# Designing a minibinder for aspartate 1-decarboxylase

The target is bacterial aspartate 1-decarboxylase.

Target sequence: MFRKVLHSKIHQAVVTEARPDYQGSLTIDANLLDQCGMRAHDAILVANCETGARFETYIFSGDRGSGVIGVNGAAAHLAKPGHRIIIIHWAYLDAKEAESHTPSVLLMNSDNTIREIVHHDLDRV

Starting binder sequence: EVVRLSYDGVEAAIEVEEVEGAYRIVFDIEVNGRTVPITYYFSPRLTEEEMERLFKRVVDRARR

This is the structural model for those sequences.
């Protein structure tokens, strides 16, 4: 049996651009992707801290060190520049993988630099 | 309590703190030119050997 579990999360990133006429996606600074193990085209759930809206999309890689968080396509109606969002990345793990899995959370500064990386090892009592 | 760790030229003095039934470990690690706290919560407390292995992993990962 596979379990859908939190793989990683980017907590309270700030949207820097919205492109309603662009291909549907969320553009994320590649440095952030590297630090939380997300990859281009992975599926994510986005929650808007300002409005409560939630939507699913997939990742485009953004320029390293730019701090870019770009909402593209129809999702641009659900999050605007300046909004804080939570970006949630799932993994499908078997029971053994899930027992050893340590999800990571990037806690963000308002300039989209990393404030802290937190790992919870819930199965390593 | 303070645990002193060294690996690959990186040195750290780690304070292990009990928080709500878990043990918090914080590594201050340079990531993309900035010092970033990398925090782990464990229950039960890691042994020194486990903490040394974790530190090695954290340092290696930050340098990729």
């Amino acid at each position: 049996m596979f379990r859908k579990v939190l793989h990683s999360k980017i907590h309270q990133a700030v949207v820097t651009e919205a492109r309603p006429d662009y291909q549907g996606s969320l553009t994320i600074d590649a440095n952030l992707l590297d630090q939380c193990g997300m990859r281009a085209h992975d599926a994510i759930l986005v929650a808007n801290c300002e409005t409560g809206a939630r939507f699913e999309t997939y990742i485009f890689s953004g320029d390293r060190g730019s701090g870019v968080i770009g909402v593209n396509g129809a999702a641009a109606h659900l999050a605007k520049p300046g909004h804080r969002i939570i970006i949630i990345h799932w993994a499908y793990l078997d029971a053994k993988e899930a027992e050893s899995h340590t999800p990571s959370v990037l806690l963000m500064n308002s300039d989209n630099t990393i404030r802290e990386i937190v790992h919870h090892d819930l199965d390593r009592v | 309590e303070v645990v002193r760790l060294s690996y690959d030229g990186v040195e750290a003095a780690i304070e292990v703190e009990e928080v709500e039934g878990a043990y918090r470990i914080v590594f201050d690690i340079e990531v993309n030119g900035r010092t970033v706290p990398i925090t782990y919560y464990f229950s039960p407390r890691l042994t020194e050997e486990e903490m040394e292995r974790l530190f090695k992993r954290v340092v290696d990962r930050a340098r990729r």

All structures and binding effects described here are predicted by computation, not measured in a laboratory.

## The binder strand and the loop after it

The first design is P37->S + S43->K. Binder P37 lies in a strand, resting against target E116 and forming a backbone hydrogen bond with target I117, while loop residue S43 only grazes the target's R124 and V125. The pair is strongly disfavored by the calculation, which cannot place the binder reliably. Losing proline's rigid ring may loosen the strand, but either change could be responsible. The starting sequence remains the template, the best design so far.

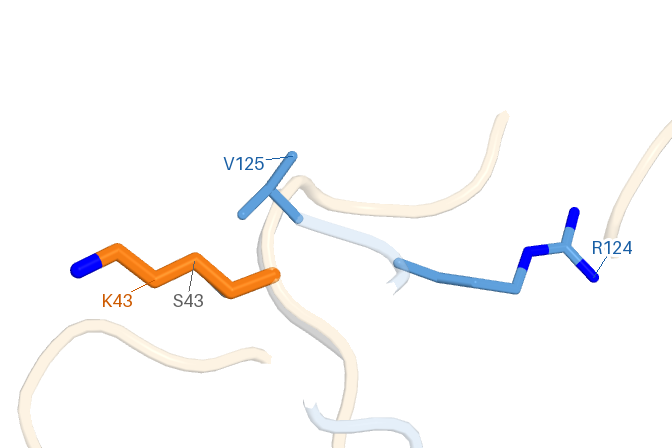
S43->K is overlaid on the template's pose near R124 and V125, with the old side chain gray, the new one orange and target residues blue. Here and below, any dashes link polar atoms that lie close in one sampled model; the text goes by what most predictions agree on, which may be fewer bonds.

Y40->H + Y41->S alters neighbors in the same strand. Binder Y40 leans on target H119, and Y41 covers target V118 and H120 while its backbone pairs with H119. This design ranks far worse, with no dependable binding geometry. Both replacements are smaller than tyrosine, so lost contact surface is a plausible cause.

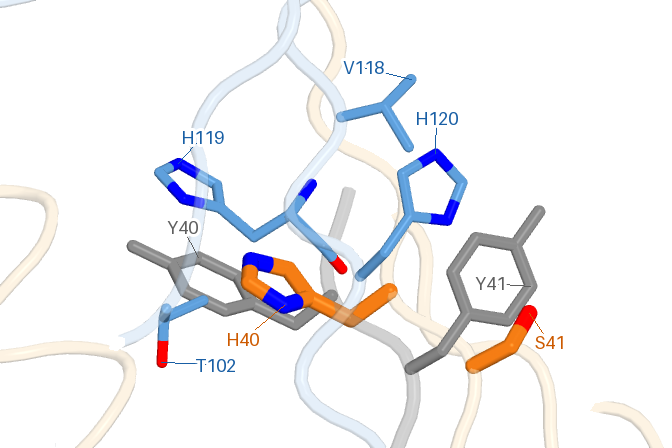
Y40->H + Y41->S is shown with target T102, V118, H119 and H120.

I38->S changes the binder side chain that sits against target I117. It is predicted to impair binding, and the binder's position becomes uncertain. Two isoleucines make a natural hydrophobic pair, and a small, polar serine probably cannot stand in for one of them.

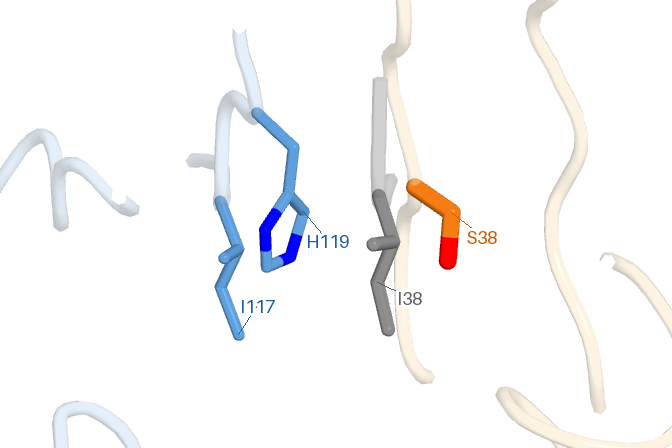
I38->S is overlaid on the template's pose beside target I117 and H119.

P44->R falls in the loop after the strand, where the binder's proline has no consistent contact with the target. The modelled interaction gets stronger, and this design becomes the template. The arginine finds no regular partner either, and binder V36 loses touch with target I117, so the contacts do not explain the gain. A more flexible loop, or positive charge near the target's aspartates, might contribute.

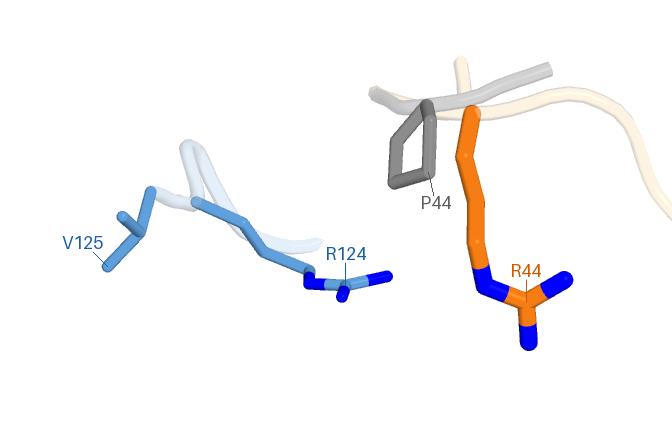
P44->R is shown near target R124 and V125.

Y41->K replaces the binder ring lying over target V118 and H120, at a position whose backbone now pairs with both H119 and D121. The change is predicted to destabilize the complex severely, and no trustworthy arrangement emerges. Lysine is long, but its flexible, charged side chain is probably a poor substitute for a broad aromatic face.

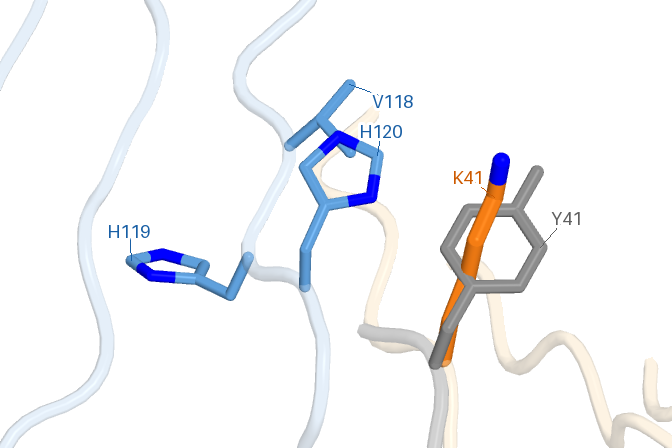
Y41->K is shown with target V118, H119 and H120.

P37->I + R64->L swaps the proline against target E116 and the binder's terminal arginine, which just brushes target D34. The design ranks much worse, and its placement is unresolved. Isoleucine usually suits strands, so the ring shape of proline may matter here, although the R64 change prevents a firm conclusion.

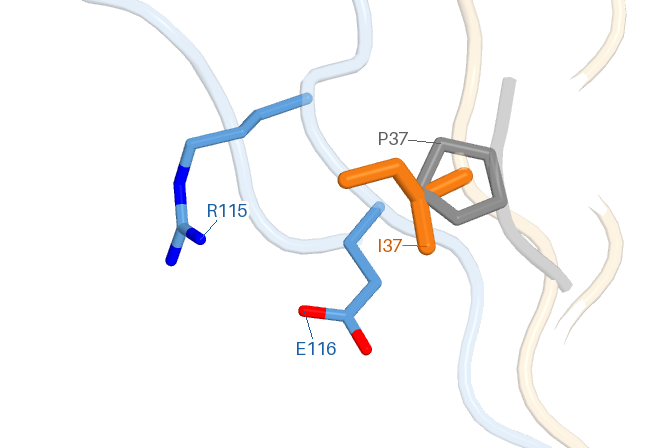
P37->I is shown beside target R115 and E116.

V36->N + Y41->N puts polar amides at two strand positions. In the template, binder V36 touches target I114 and E116, and Y41 covers V118 and H120. The calculation heavily disfavors the pair and yields no convincing complex. Both changes remove nonpolar surface, a likely cost that cannot be divided between them.

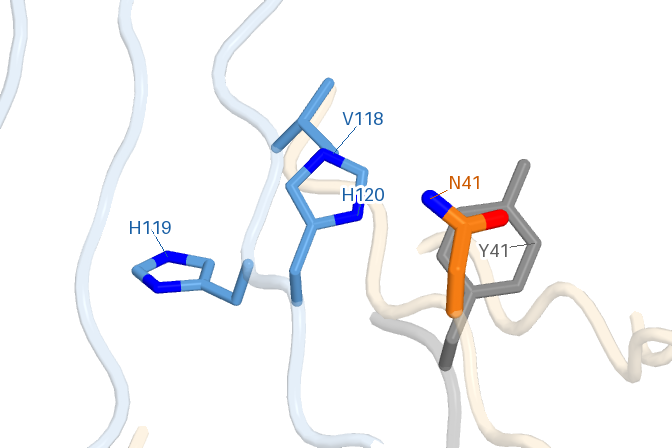
Y41->N is shown with target V118, H119 and H120.

## The target helix and the tyrosine pair

N32->Q + R61->N involves the target helix carrying N31 and Q35. Binder loop residue N32 rests on target N31, and R61, in the binder's helix, hydrogen bonds to target Q35 through its backbone. The combination is predicted to stabilize the complex and becomes the template. Q32 keeps the contact and adds a hydrogen bond to the backbone of N31, while N61 preserves the link to Q35. Glutamine's longer reach is an appealing explanation, though neither change is tested alone.

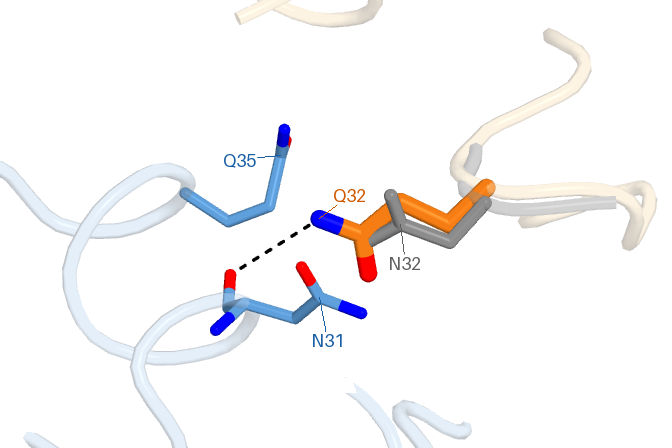
N32->Q is shown with target N31 and Q35.

Y40->L changes a binder tyrosine that, in this template, both rests on target H119 and hydrogen bonds to it. The modelled interaction gets much weaker, with no well-defined docking position. Leucine is hydrophobic but has neither a flat ring nor a hydroxyl, which suggests that greasiness alone is not enough beside this histidine.

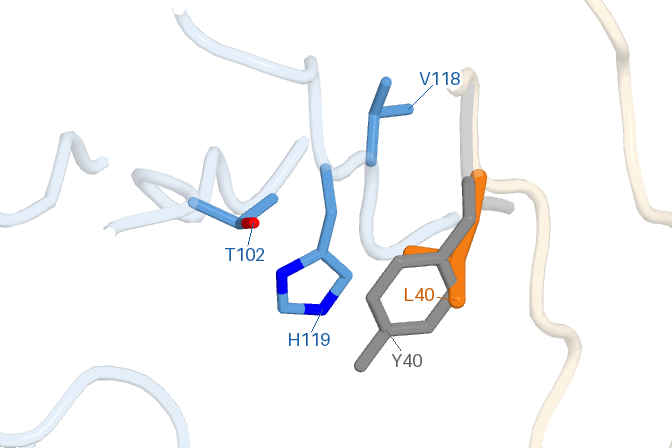
Y40->L is overlaid on the template's pose near target T102, V118 and H119.

Y41->N + A62->T alters the binder ring over target V118 and H120, along with a helix alanine that lightly touches target Q35. The design ranks far worse. N41 keeps the backbone bonds to target H119 and D121 and adds one to L122, but the side-chain packing is gone. T62 makes no lasting contact, binder N61 loses its bond to Q35, and the bond from binder Q32 to target N31 shifts off that residue's backbone. Backbone pairing apparently cannot make up for these losses.

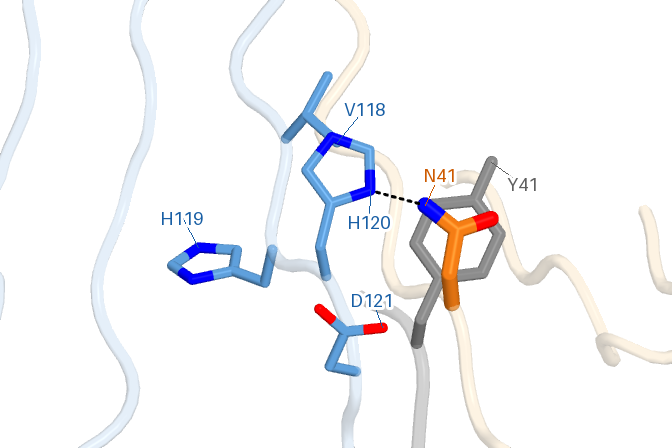
Y41->N is shown with target V118, H119, H120 and D121.

R34->Q + Y40->E replaces the binder arginine against target T113 and the tyrosine against target H119. The pair is predicted to impair binding badly, leaving the binder's location in doubt. Losing the ring may be enough, but the changes also make the binder more negative, which could be unwelcome near target E116, D121 and D123.

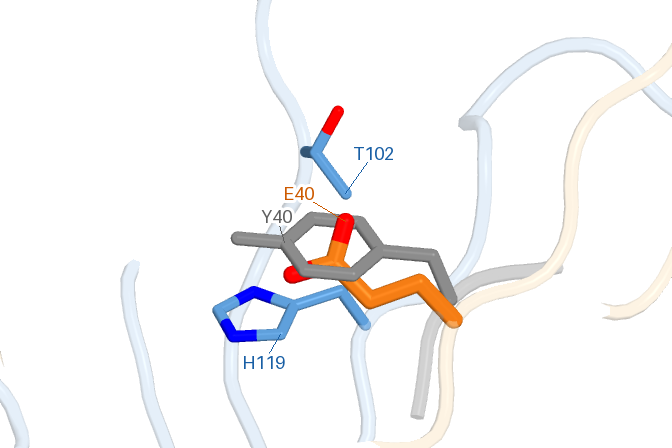
Y40->E is overlaid on the template's pose near target T102 and H119.

I38->T + Y40->L changes the binder's partners for target I117 and H119. It is strongly disfavored by the calculation, again without a credible bound structure. Y40->L carries a large predicted penalty by itself, so this says little about threonine at position 38.

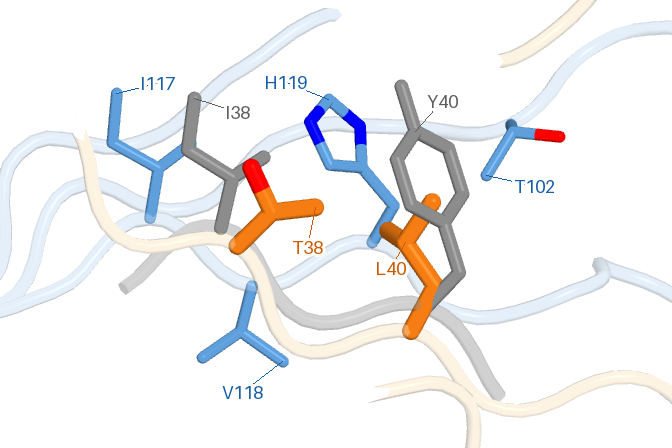
I38->T + Y40->L is overlaid on the template's pose with target T102, I117, V118 and H119.

## The target's tail and the binder's helix

A22->R + V58->A changes a binder strand residue and a helix residue, neither in regular contact with the target. The design ranks better and is carried forward as the template. R22 forms a salt bridge with target D121, while A58 stays out of contact. Target L122 now meets the side chains of binder Y40 and F42 and pairs with the backbone of Y41. The salt bridge may hold the target's C-terminal tail against the binder, though V58->A could also play a part.

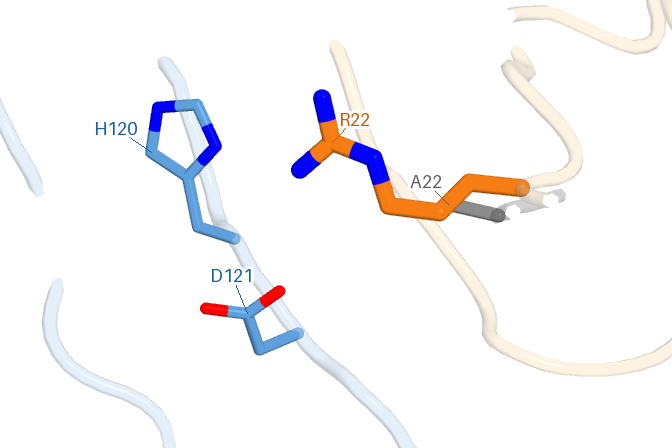
A22->R is shown with target H120 and D121.

A62->G removes the methyl group from a binder residue whose backbone now hydrogen bonds to target Q35. The ranking is essentially unchanged, and the template stays. Glycine only skims Q35, suggesting that this bond near the helix's end contributes little.

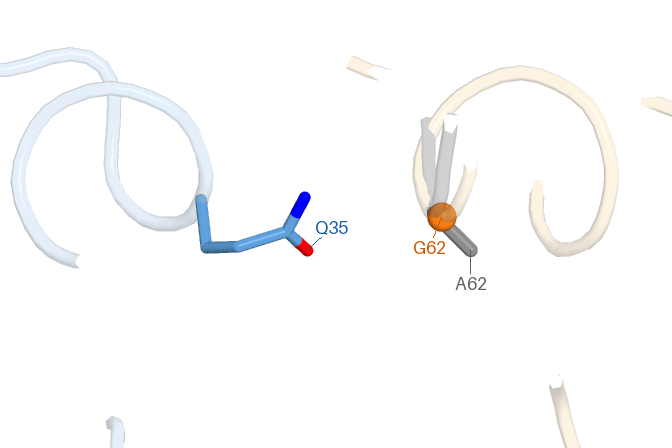
A62->G is shown beside target Q35.

Y40->S + R64->N alters the binder tyrosine now touching both target H119 and L122, plus the terminal arginine, which has glancing contacts with target D34, Q35 and G37. The pair is predicted to destabilize the complex greatly, and the model settles on no clear arrangement. Serine keeps a hydroxyl but lacks the ring, making lost packing the likelier cause.

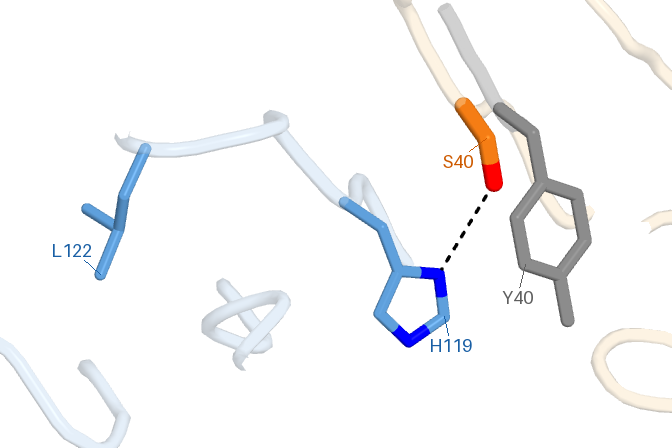
Y40->S is shown with target H119 and L122.

Y40->T + F42->V replaces two binder aromatics, Y40 against target H119 and L122, and F42 against L122 and V125. The modelled interaction gets weaker. T40 still reaches H119 and V42 touches D121, but neither contacts L122. Binder Y41 and S43 lose their backbone bonds to L122, and R44 loses its bond to the backbone of target D123, although binder V36 regains I117. The smaller side chains seem to leave the strand docked while letting the tail slip.

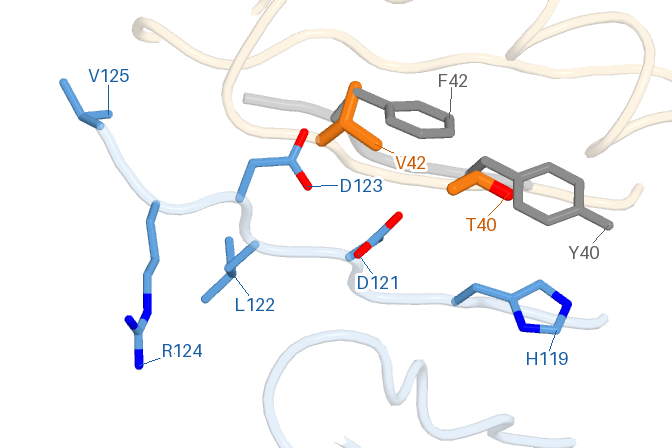
Y40->T + F42->V is shown with target H119, D121, L122, D123, R124 and V125.

## The strand around target E116

P37->K + R57->Y changes the proline against target E116 and a binder helix arginine that lies against target V125 and hydrogen bonds to its backbone. The design ranks far worse. K37 keeps the proline's contacts with E116 and I117, and binder V36 picks up I117, but Y57 has no persistent contact. The lost grip on the target's end is the visible explanation, though every design replacing P37 has also fared poorly.

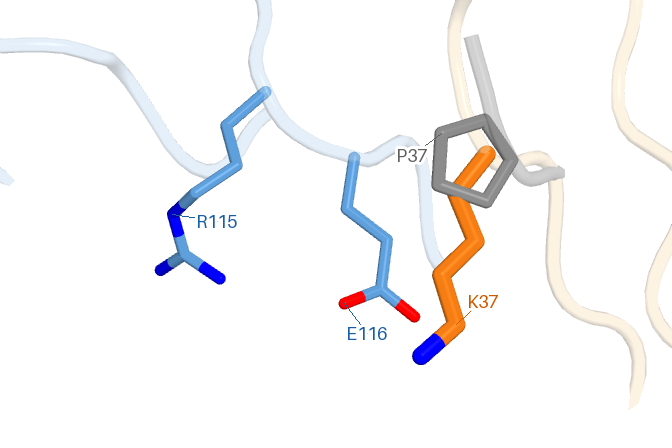
P37->K is shown beside target R115 and E116.

Q32->D + T39->S alters binder Q32, bonded to the backbone of target N31, and T39, which hydrogen bonds to target E116 and pairs with the backbones of I117 and H119. The calculation disfavors the pair, so it is not kept. S39 preserves those bonds and touches V118, but D32 merely rests on N31. Binder R24 gains a salt bridge with E116, while S43 loses its bond to target L122 and R57 its packing against V125. These losses may outweigh the new salt bridge.

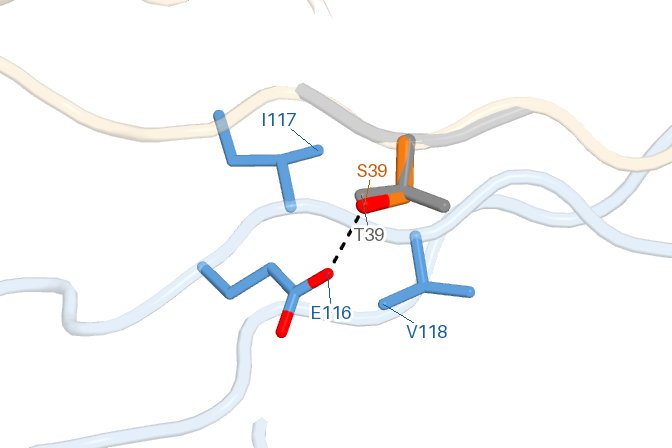
T39->S is shown with target E116, I117 and V118.

## What this target wants

The best design overall carries A22->R + N32->Q + P44->R + V58->A + R61->N. It ranks far better than the start, and its interface is modelled with confidence.

Final binder sequence: EVVRLSYDGVEAAIEVEEVEGRYRIVFDIEVQGRTVPITYYFSRRLTEEEMERLFKRAVDNARR

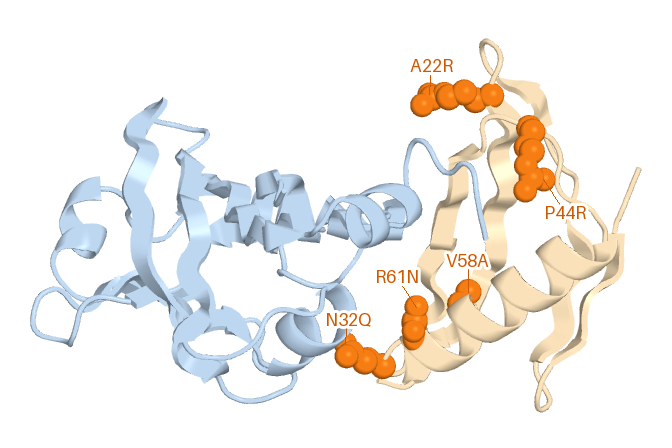
The final complex shows the target in pale blue and the binder in pale orange, with side chains that differ from the start as orange spheres.

The predictions favor a binder strand, residues 37 to 43, whose backbone pairs with the target from I117 to L122 and whose side chains cover that stretch. Single changes give the clearest support to hydrophobic I38 against target I117, aromatic Y40 against H119, and aromatic Y41 over V118 and H120. Paired changes suggest, less firmly, keeping P37 by target E116 and F42 against L122 and V125.

Around this core, the calculation favors designs with polar side chains long enough to reach the target: R22 to D121, Q32 to the backbone of N31, and R44 and R57 to the backbones of D123 and V125. Of these, only R44 is tested alone, and its bond appears only in a later template. Binder position 62 tolerates glycine.

The main thing to avoid, by these predictions, is trading the strand's bulky side chains for small or charged ones, or Y40 even for leucine. Designs that loosen the hold on the target's tail also rank worse, even when the central backbone pairing survives.